User: The target is a bacterial plasmid stabilization protein.
Target sequence: MMCTPRRSDCWVIEVRYHEAAEAELYEALGFLELRAKGLGRRLLREVRRTAARIAECPLLAPEIRPGVRKRGVHTFPYALVYAIEDDGVLILAVAHGSRRPDYWGGRLAAP
Starting nanobody, numbered sequentially along the chain: QVQLVESGGGLVQAGGSLRLSCAASERTFNIEAMGWFRQAPGKEREFVAAIMWSGGITDYADSVKGRFTISRDNNKNTISLQMNSLKPEDTAVYYCAAIERITIYDIGPTSEHWGQGTQVTVSS

Model: All structures and binding outcomes here come from a prediction model, not from measurement.

User: The first step makes the substitutions G55S in the binder's CDR2 and R101K, D106N and E112I in CDR3. What happens?

Model: Computed binding goes up, and this becomes the running best. Glu112 has no lasting contact, whereas Ile112 rests against target Leu34, a hydrophobic pairing that plausibly helps. Ser55 grazes target Arg99, Lys101 has less contact with target Tyr26 than arginine does, and position 106 stays clear of the target. Binder Ile102 also gains target Leu29 and Gly30, though a few contacts elsewhere lapse. The four substitutions share the credit.

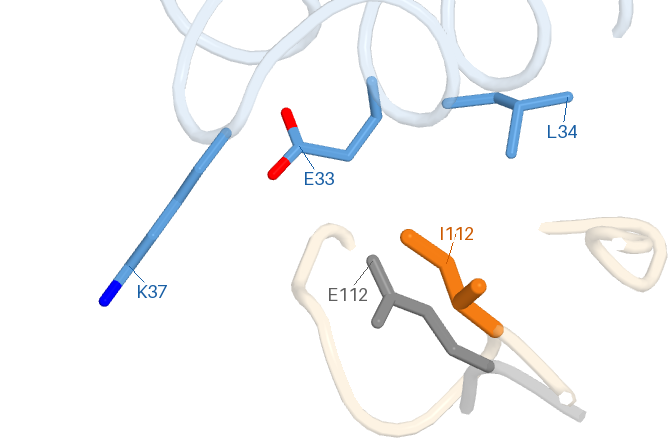
E112I beside target Glu33, Leu34 and Lys37, with the old side chain gray, the new one orange and target residues blue. These views use one predicted model apiece and draw its polar contacts as dashes; the text counts only contacts that most of the models share.

User: What about E32D in CDR1, with S55D and I107V?

Model: This variant is less likely to bind, by the model, and is set aside. Asp55 forms a salt bridge with target Arg99, and Asp32 still meets target Glu27. However, Ile107 reaches target Leu29, Glu33, Gly40, Arg41 and Leu44, with a backbone hydrogen bond to Arg41, while the shorter valine only brushes Arg41. That loss may outweigh the new bridge.

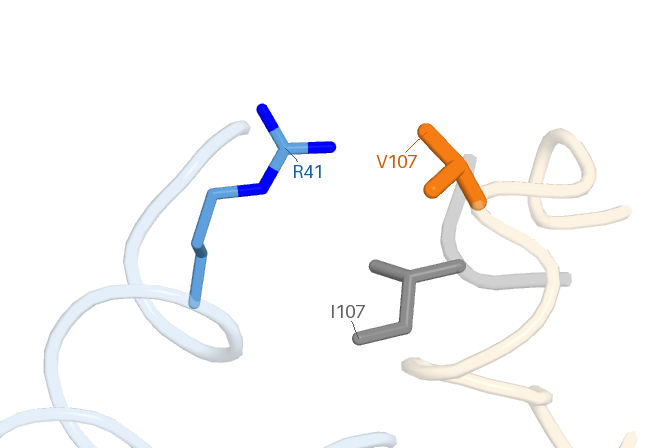
I107V near target Arg41, with the old binder laid onto the new pose.

User: And G35E, T58G, I104V and I107V together?

Model: They are predicted to be severely damaging, leaving no reliable pose, so the running best stands. In that design, binder Gly35 sits just beside target Leu34, where glutamate might lack room, and Thr58 skims target Phe31. Both isoleucines touch target Leu44, so shortening them could thin the hydrophobic contact.

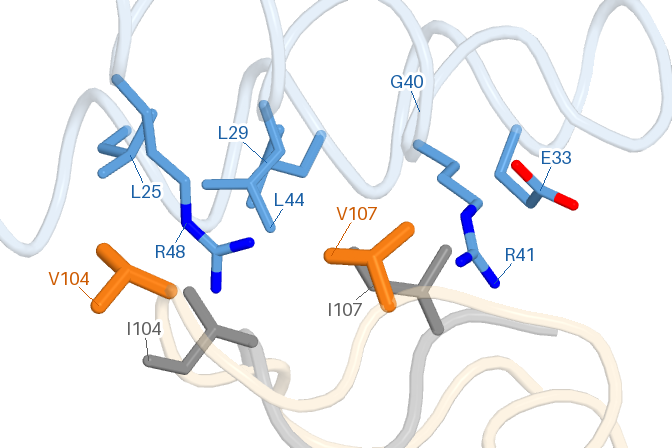
I107V and I104V near target Leu25, Leu29, Arg41 and Leu44.

User: How do S54N, I102T and I107V fare?

Model: The model expects them to impair binding, and none is kept. Asn54 still hydrogen-bonds to target Glu27, now through backbone. The more polar Thr102 gives up isoleucine's contacts with target Leu29 and Gly30, and Val107 loses target Glu33, Leu44 and the hydrogen bond to Arg41. Reduced CDR3 packing is a reasonable explanation.

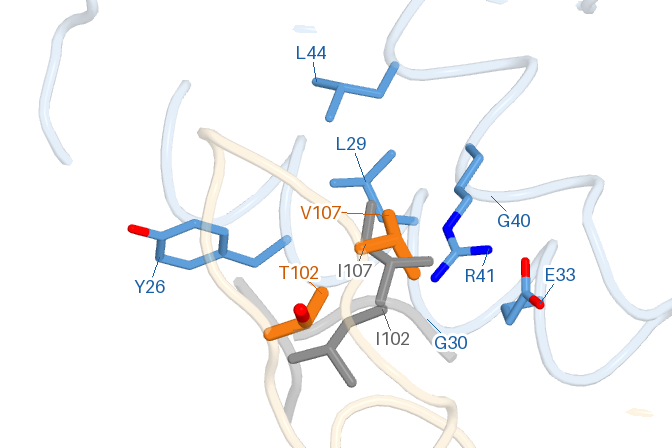
I107V and I102T among target Tyr26, Leu29, Gly30, Arg41 and Leu44.

User: What comes of E32N, M52R, I104L and S111N?

Model: Computed binding falls steeply, and the model cannot place the binder with confidence, so all are dropped. Binder Met52 lies against target Glu27 and Phe31. Arginine might seem a partner for the glutamate, but it could also force a charge against the aromatic ring. With no pose, its effect cannot be separated from the others.

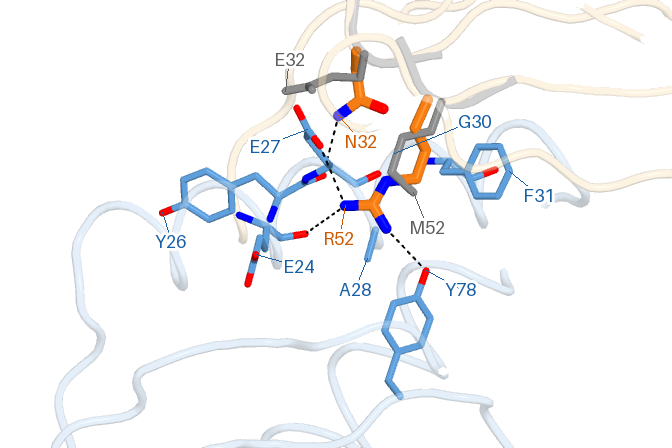
M52R and E32N near target Tyr26, Glu27, Ala28 and Phe31.

User: Suppose the step is E32L, G35N, A50M and I104V.

Model: That design is far less likely to bind, by the model, and is discarded without a dependable pose. Leu32 would remove a like charge beside target Glu27. But binder Gly35 and Ala50 are tiny residues facing target Leu34 and Phe31, respectively, and enlarging both may hold the surfaces apart.

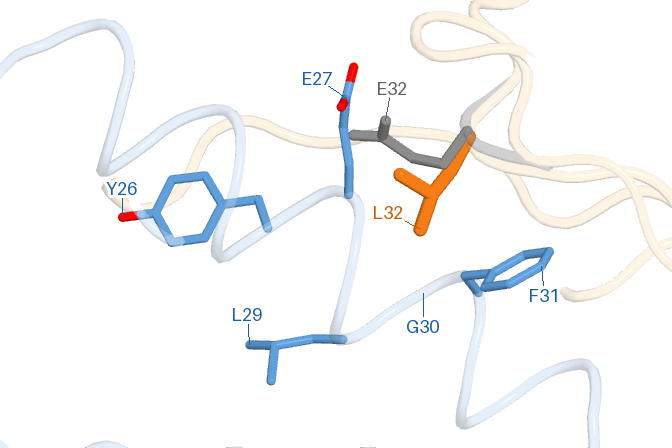
E32L near target Tyr26, Glu27 and Gly30, with the variant laid onto the earlier design's pose.

User: What do A33L, S55W, I57Q and T58I do?

Model: They are predicted to impair binding greatly and are not retained. Locally, contacts grow: Leu33 adds target Gly30 to Phe31, and Trp55 spreads over target His96, Ser98 and Arg99. Gln57 trades isoleucine's packing against His96 and Arg99 for a hydrogen bond to His96 and contact with Phe31, while position 58 changes little. CDR3, however, loses contacts with target Leu29 and Glu33. The added bulk may shift the binder, though the contacts hardly explain so large a drop.

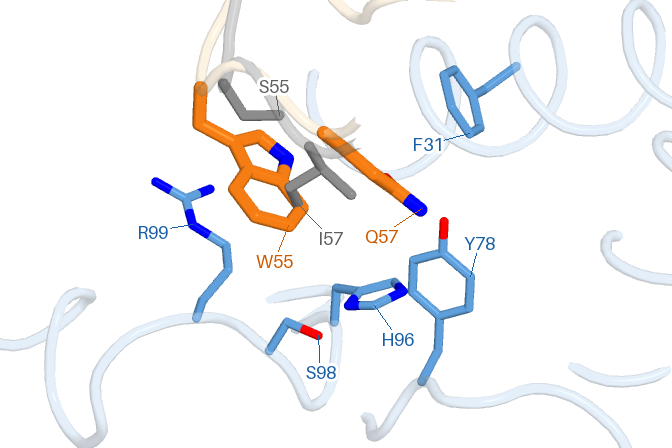
I57Q and S55W beside target Phe31, His96, Ser98 and Arg99.

User: And M52K with I57L, both in CDR2?

Model: The pair is predicted to be very damaging, with no trustworthy pose, and the running best holds. Lysine puts a charge where methionine covers target Phe31, as arginine did. That seems a likelier cause than leucine's modest change of shape beside target His96 and Arg99, but neither is tested alone.

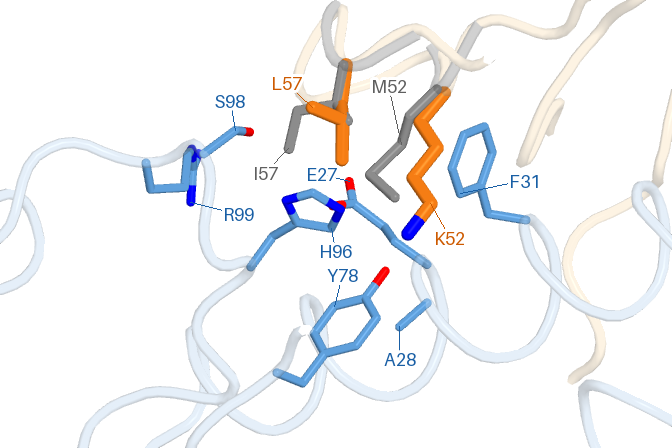
M52K and I57L near target Glu27, Phe31, His96 and Arg99, with the variant laid onto the earlier design's pose.

User: What if M52I is paired with I107V?

Model: Computed binding goes down, so neither carries forward. Ile52 preserves methionine's contacts with target Glu27 and Phe31, consistent with this spot accepting a nonpolar, aliphatic side chain. The visible loss is at Val107, which keeps target Gly40 and Arg41 but no longer reaches Leu29, Glu33 or Leu44.

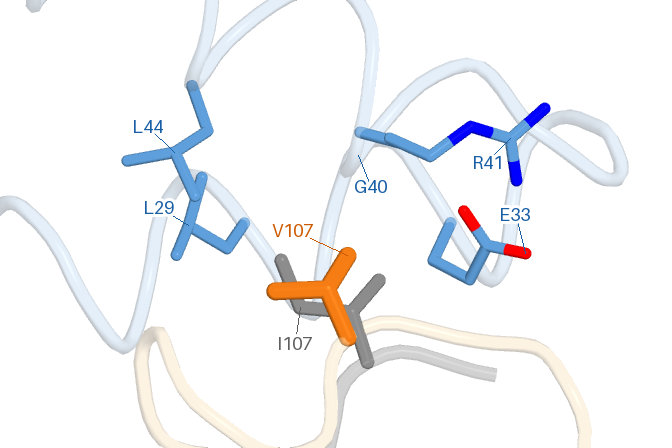
I107V facing target Leu29, Glu33, Gly40, Arg41 and Leu44.

User: How about S55N, I57L and I107V?

Model: By the model, this combination is less likely to bind, and it is left behind. Asn55 makes only glancing contacts with target Glu27 and Arg99, and Leu57 keeps target His96 and Arg99. Val107 retains the backbone hydrogen bond to target Arg41 but again loses Leu29, Glu33 and Leu44, suggesting that side-chain reach matters here.

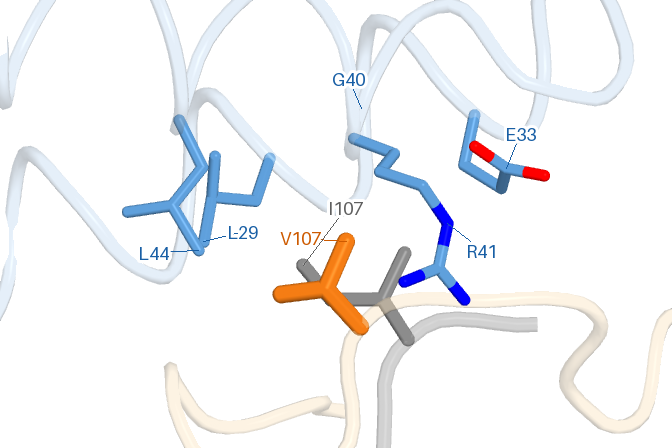
I107V with target Leu29, Gly40, Arg41 and Leu44 around it.

User: What follows from A33G and S55R?

Model: Predicted binding drops sharply and no convincing pose emerges, so both are rejected. Glycine removes the methyl group that binder Ala33 sets against target Phe31, and may loosen CDR1. Arg55 would bring a positive charge near target Arg99. Either could be responsible.

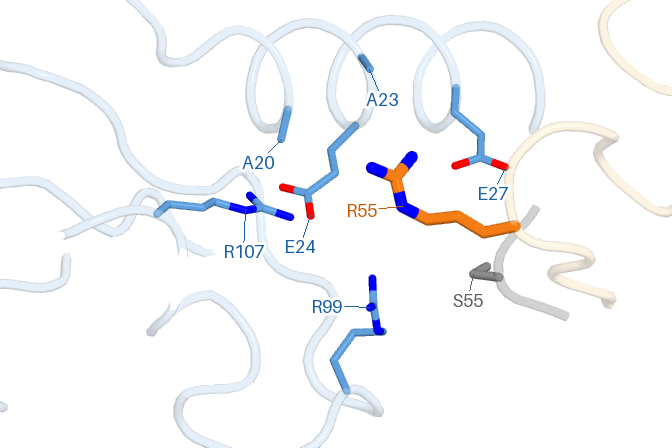
S55R near target Glu24, Glu27 and Arg99.

User: And M52Y, I102L and I107Q?

Model: These are predicted to be highly damaging, and the running best is unchanged. The binder's placement becomes uncertain, so only the old contacts offer clues. A rigid tyrosine may not fit where methionine adapts to target Phe31. Glutamine makes position 107 polar beside target Leu29 and Leu44, and Leu102 reshapes another contact with Leu29.

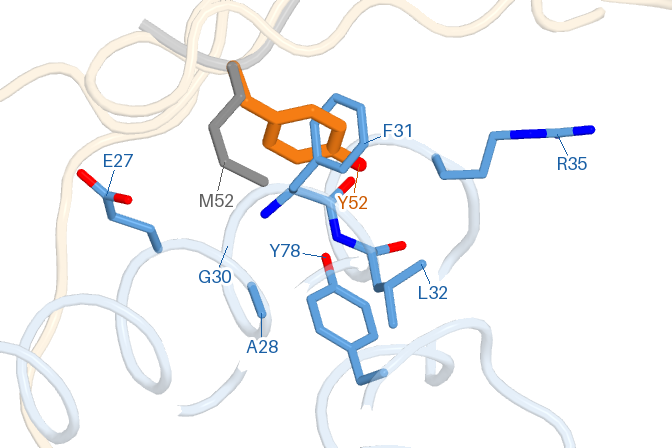
M52Y near target Glu27, Ala28 and Phe31, with the variant laid onto the earlier design's pose.

User: What is the effect of I99V and T103R in CDR3?

Model: They are expected to impair binding and are not adopted. Binder Ile99 spans target Gly30, Glu33 and Leu34, and valine, one carbon smaller, loses Glu33. Arg103 merely skims target Tyr26, as threonine does, so its charge finds no evident partner. The lost reach at position 99 may account for the decline.

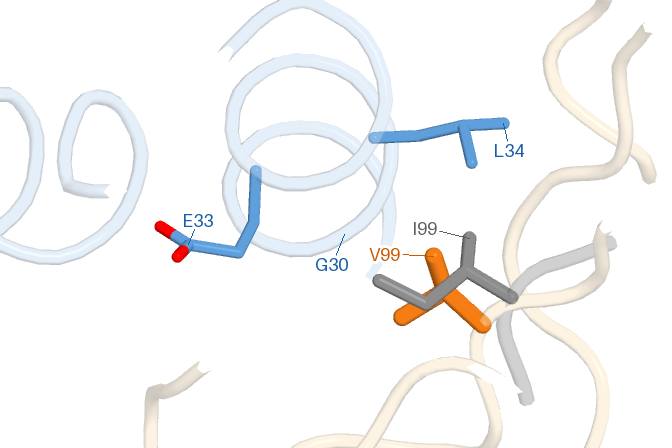
I99V against target Gly30, Glu33 and Leu34.

User: Where do M34H, G35D and P109R lead?

Model: Computed binding goes far down, with no credible pose, and the running best remains. Binder Met34 and Gly35 only graze target Leu34, as Pro109 does target Glu33. A methionine here usually points into the nanobody core, so histidine may disturb the fold. Aspartate, like glutamate and asparagine before it, may crowd the space that Gly35 leaves open.

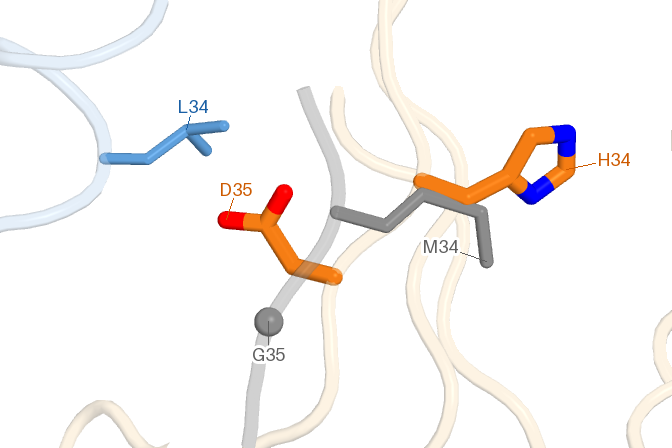
G35D and M34H near target Leu34.

User: What about S54E, I57T, I104R and I112G?

Model: The model makes this design much less likely to bind and cannot settle on a pose, so it is dropped. Glu54 replaces a hydrogen-bond partner of target Glu27 with a like charge. The other substitutions remove isoleucines lying against the target: position 57 at His96 and Arg99, 104 at Leu44, and 112 at Leu34. Any of these could contribute.

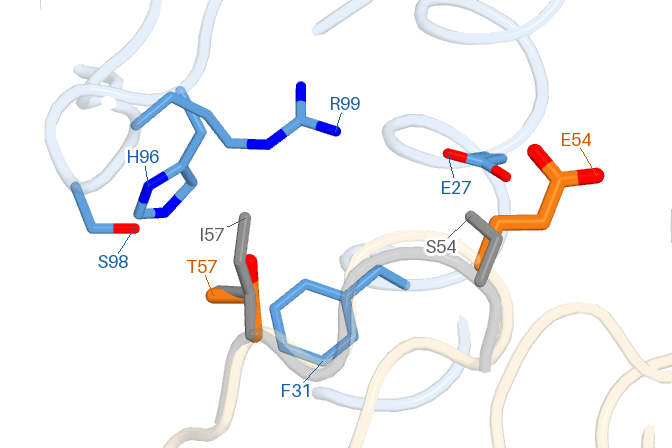
I57T and S54E near target Glu27, His96 and Arg99, with the variant laid onto the earlier design's pose.

User: And E32L together with T110S?

Model: This step is predicted to be advantageous and gives a new running best. Binder Glu32 sits close to target Glu27, acid against acid. Leucine removes that repulsion and nestles against both Glu27 and Tyr26. Binder Lys101 also gains Tyr26, although Ile102 loses target Leu29 and Gly30. Neither residue at position 110 holds a contact, so E32L is the likelier contributor. Its earlier poor showing may reflect the substitutions accompanying it.

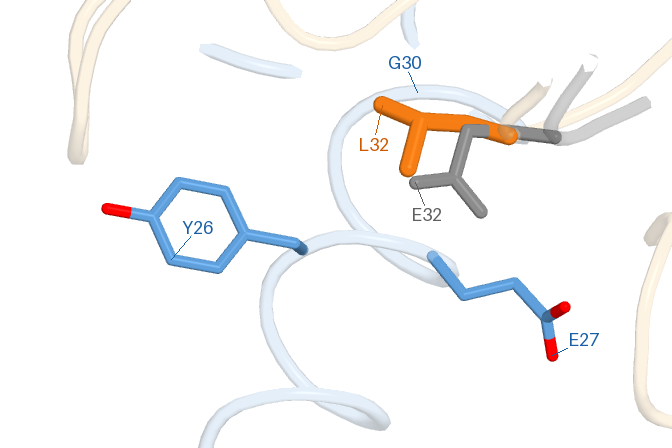
E32L beside target Tyr26, Glu27 and Gly30.

User: How does that design respond to I102V, Y105D and S111N?

Model: The trio is predicted to improve binding and joins the running best. Tyr105 only brushes target Arg48, whereas Asp105 forms a salt bridge with it. Val102 lightly touches target Tyr26, and Asn111 stays off the target. Meanwhile, binder Ile104 gains target Leu25 and Leu29, and Ile107 trades target Glu33 for Tyr26. The bridge may draw CDR3 onto this hydrophobic patch, though no substitution is isolated.

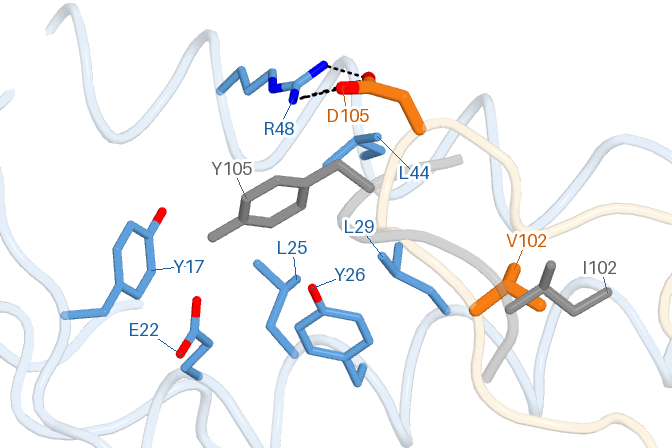
Y105D and I102V near target Leu25, Tyr26, Leu29 and Arg48.

User: What happens with A33H and S54N?

Model: Computed binding goes down, and the running best stays. His33 hydrogen-bonds to the backbone of target Glu27 and touches Gly30 and Phe31. Yet neighboring binder Leu32 loses target Tyr26, Glu27 and Gly30, and Asn54 gives up serine's backbone hydrogen bond to Glu27. The larger histidine may win its contacts by displacing its neighbor.

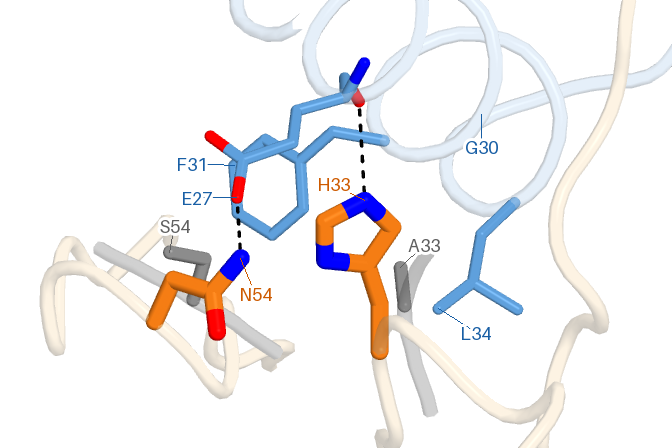
A33H and S54N near target Glu27, Gly30 and Phe31.

User: Which design is best overall?

Model: The one carrying E32L, G55S, R101K, I102V, Y105D, D106N, T110S, S111N and E112I. It is predicted to bind far better than the start, with a confidently modelled interface.
Its sequence: QVQLVESGGGLVQAGGSLRLSCAASERTFNILAMGWFRQAPGKEREFVAAIMWSSGITDYADSVKGRFTISRDNNKNTISLQMNSLKPEDTAVYYCAAIEKVTIDNIGPSNIHWGQGTQVTVSS

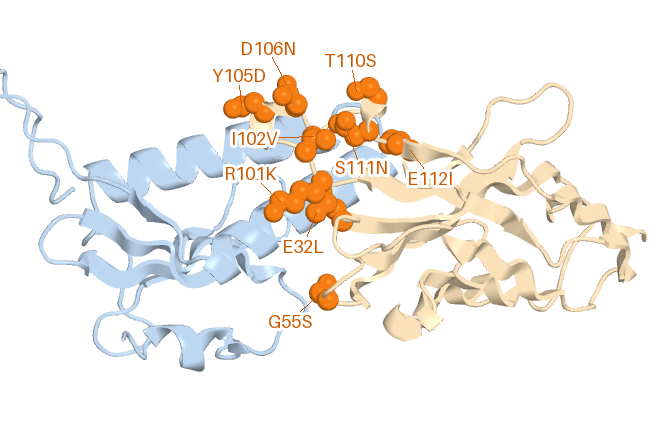
The whole final complex, with the target pale blue, the binder pale orange and side chains that differ from the start as orange spheres.

User: What does this target want from a binder?

Model: The predictions favor nonpolar cover along the target helix from Leu25 to Leu34. Binder Ala33, Ala50 and the flexible Met52 surround target Phe31, while Ile99, Ile112 and framework Phe37 meet target Leu34. Binder Leu32 and Lys101 contact target Tyr26. Isoleucines at 104 and 107 cover target Tyr26 and Leu29, with Ile104 also reaching Leu25 and Leu44, and Ile57 lies against target His96 and Arg99.

Polar residues are favored where they have partners: binder Ser54 and Ser55 hydrogen-bond to target Glu27, and Asp59 and Asp105 form salt bridges with target Arg35 and Arg48, respectively.

The predictions argue against acids at binder positions 32 and 54, charged or aromatic residues at 52, larger side chains at 33, 35 and 50, and shortening Ile99 or Ile107. These lessons come from combined substitutions, so each is an inference. Here, a new contact tends not to pay when established packing is lost with it.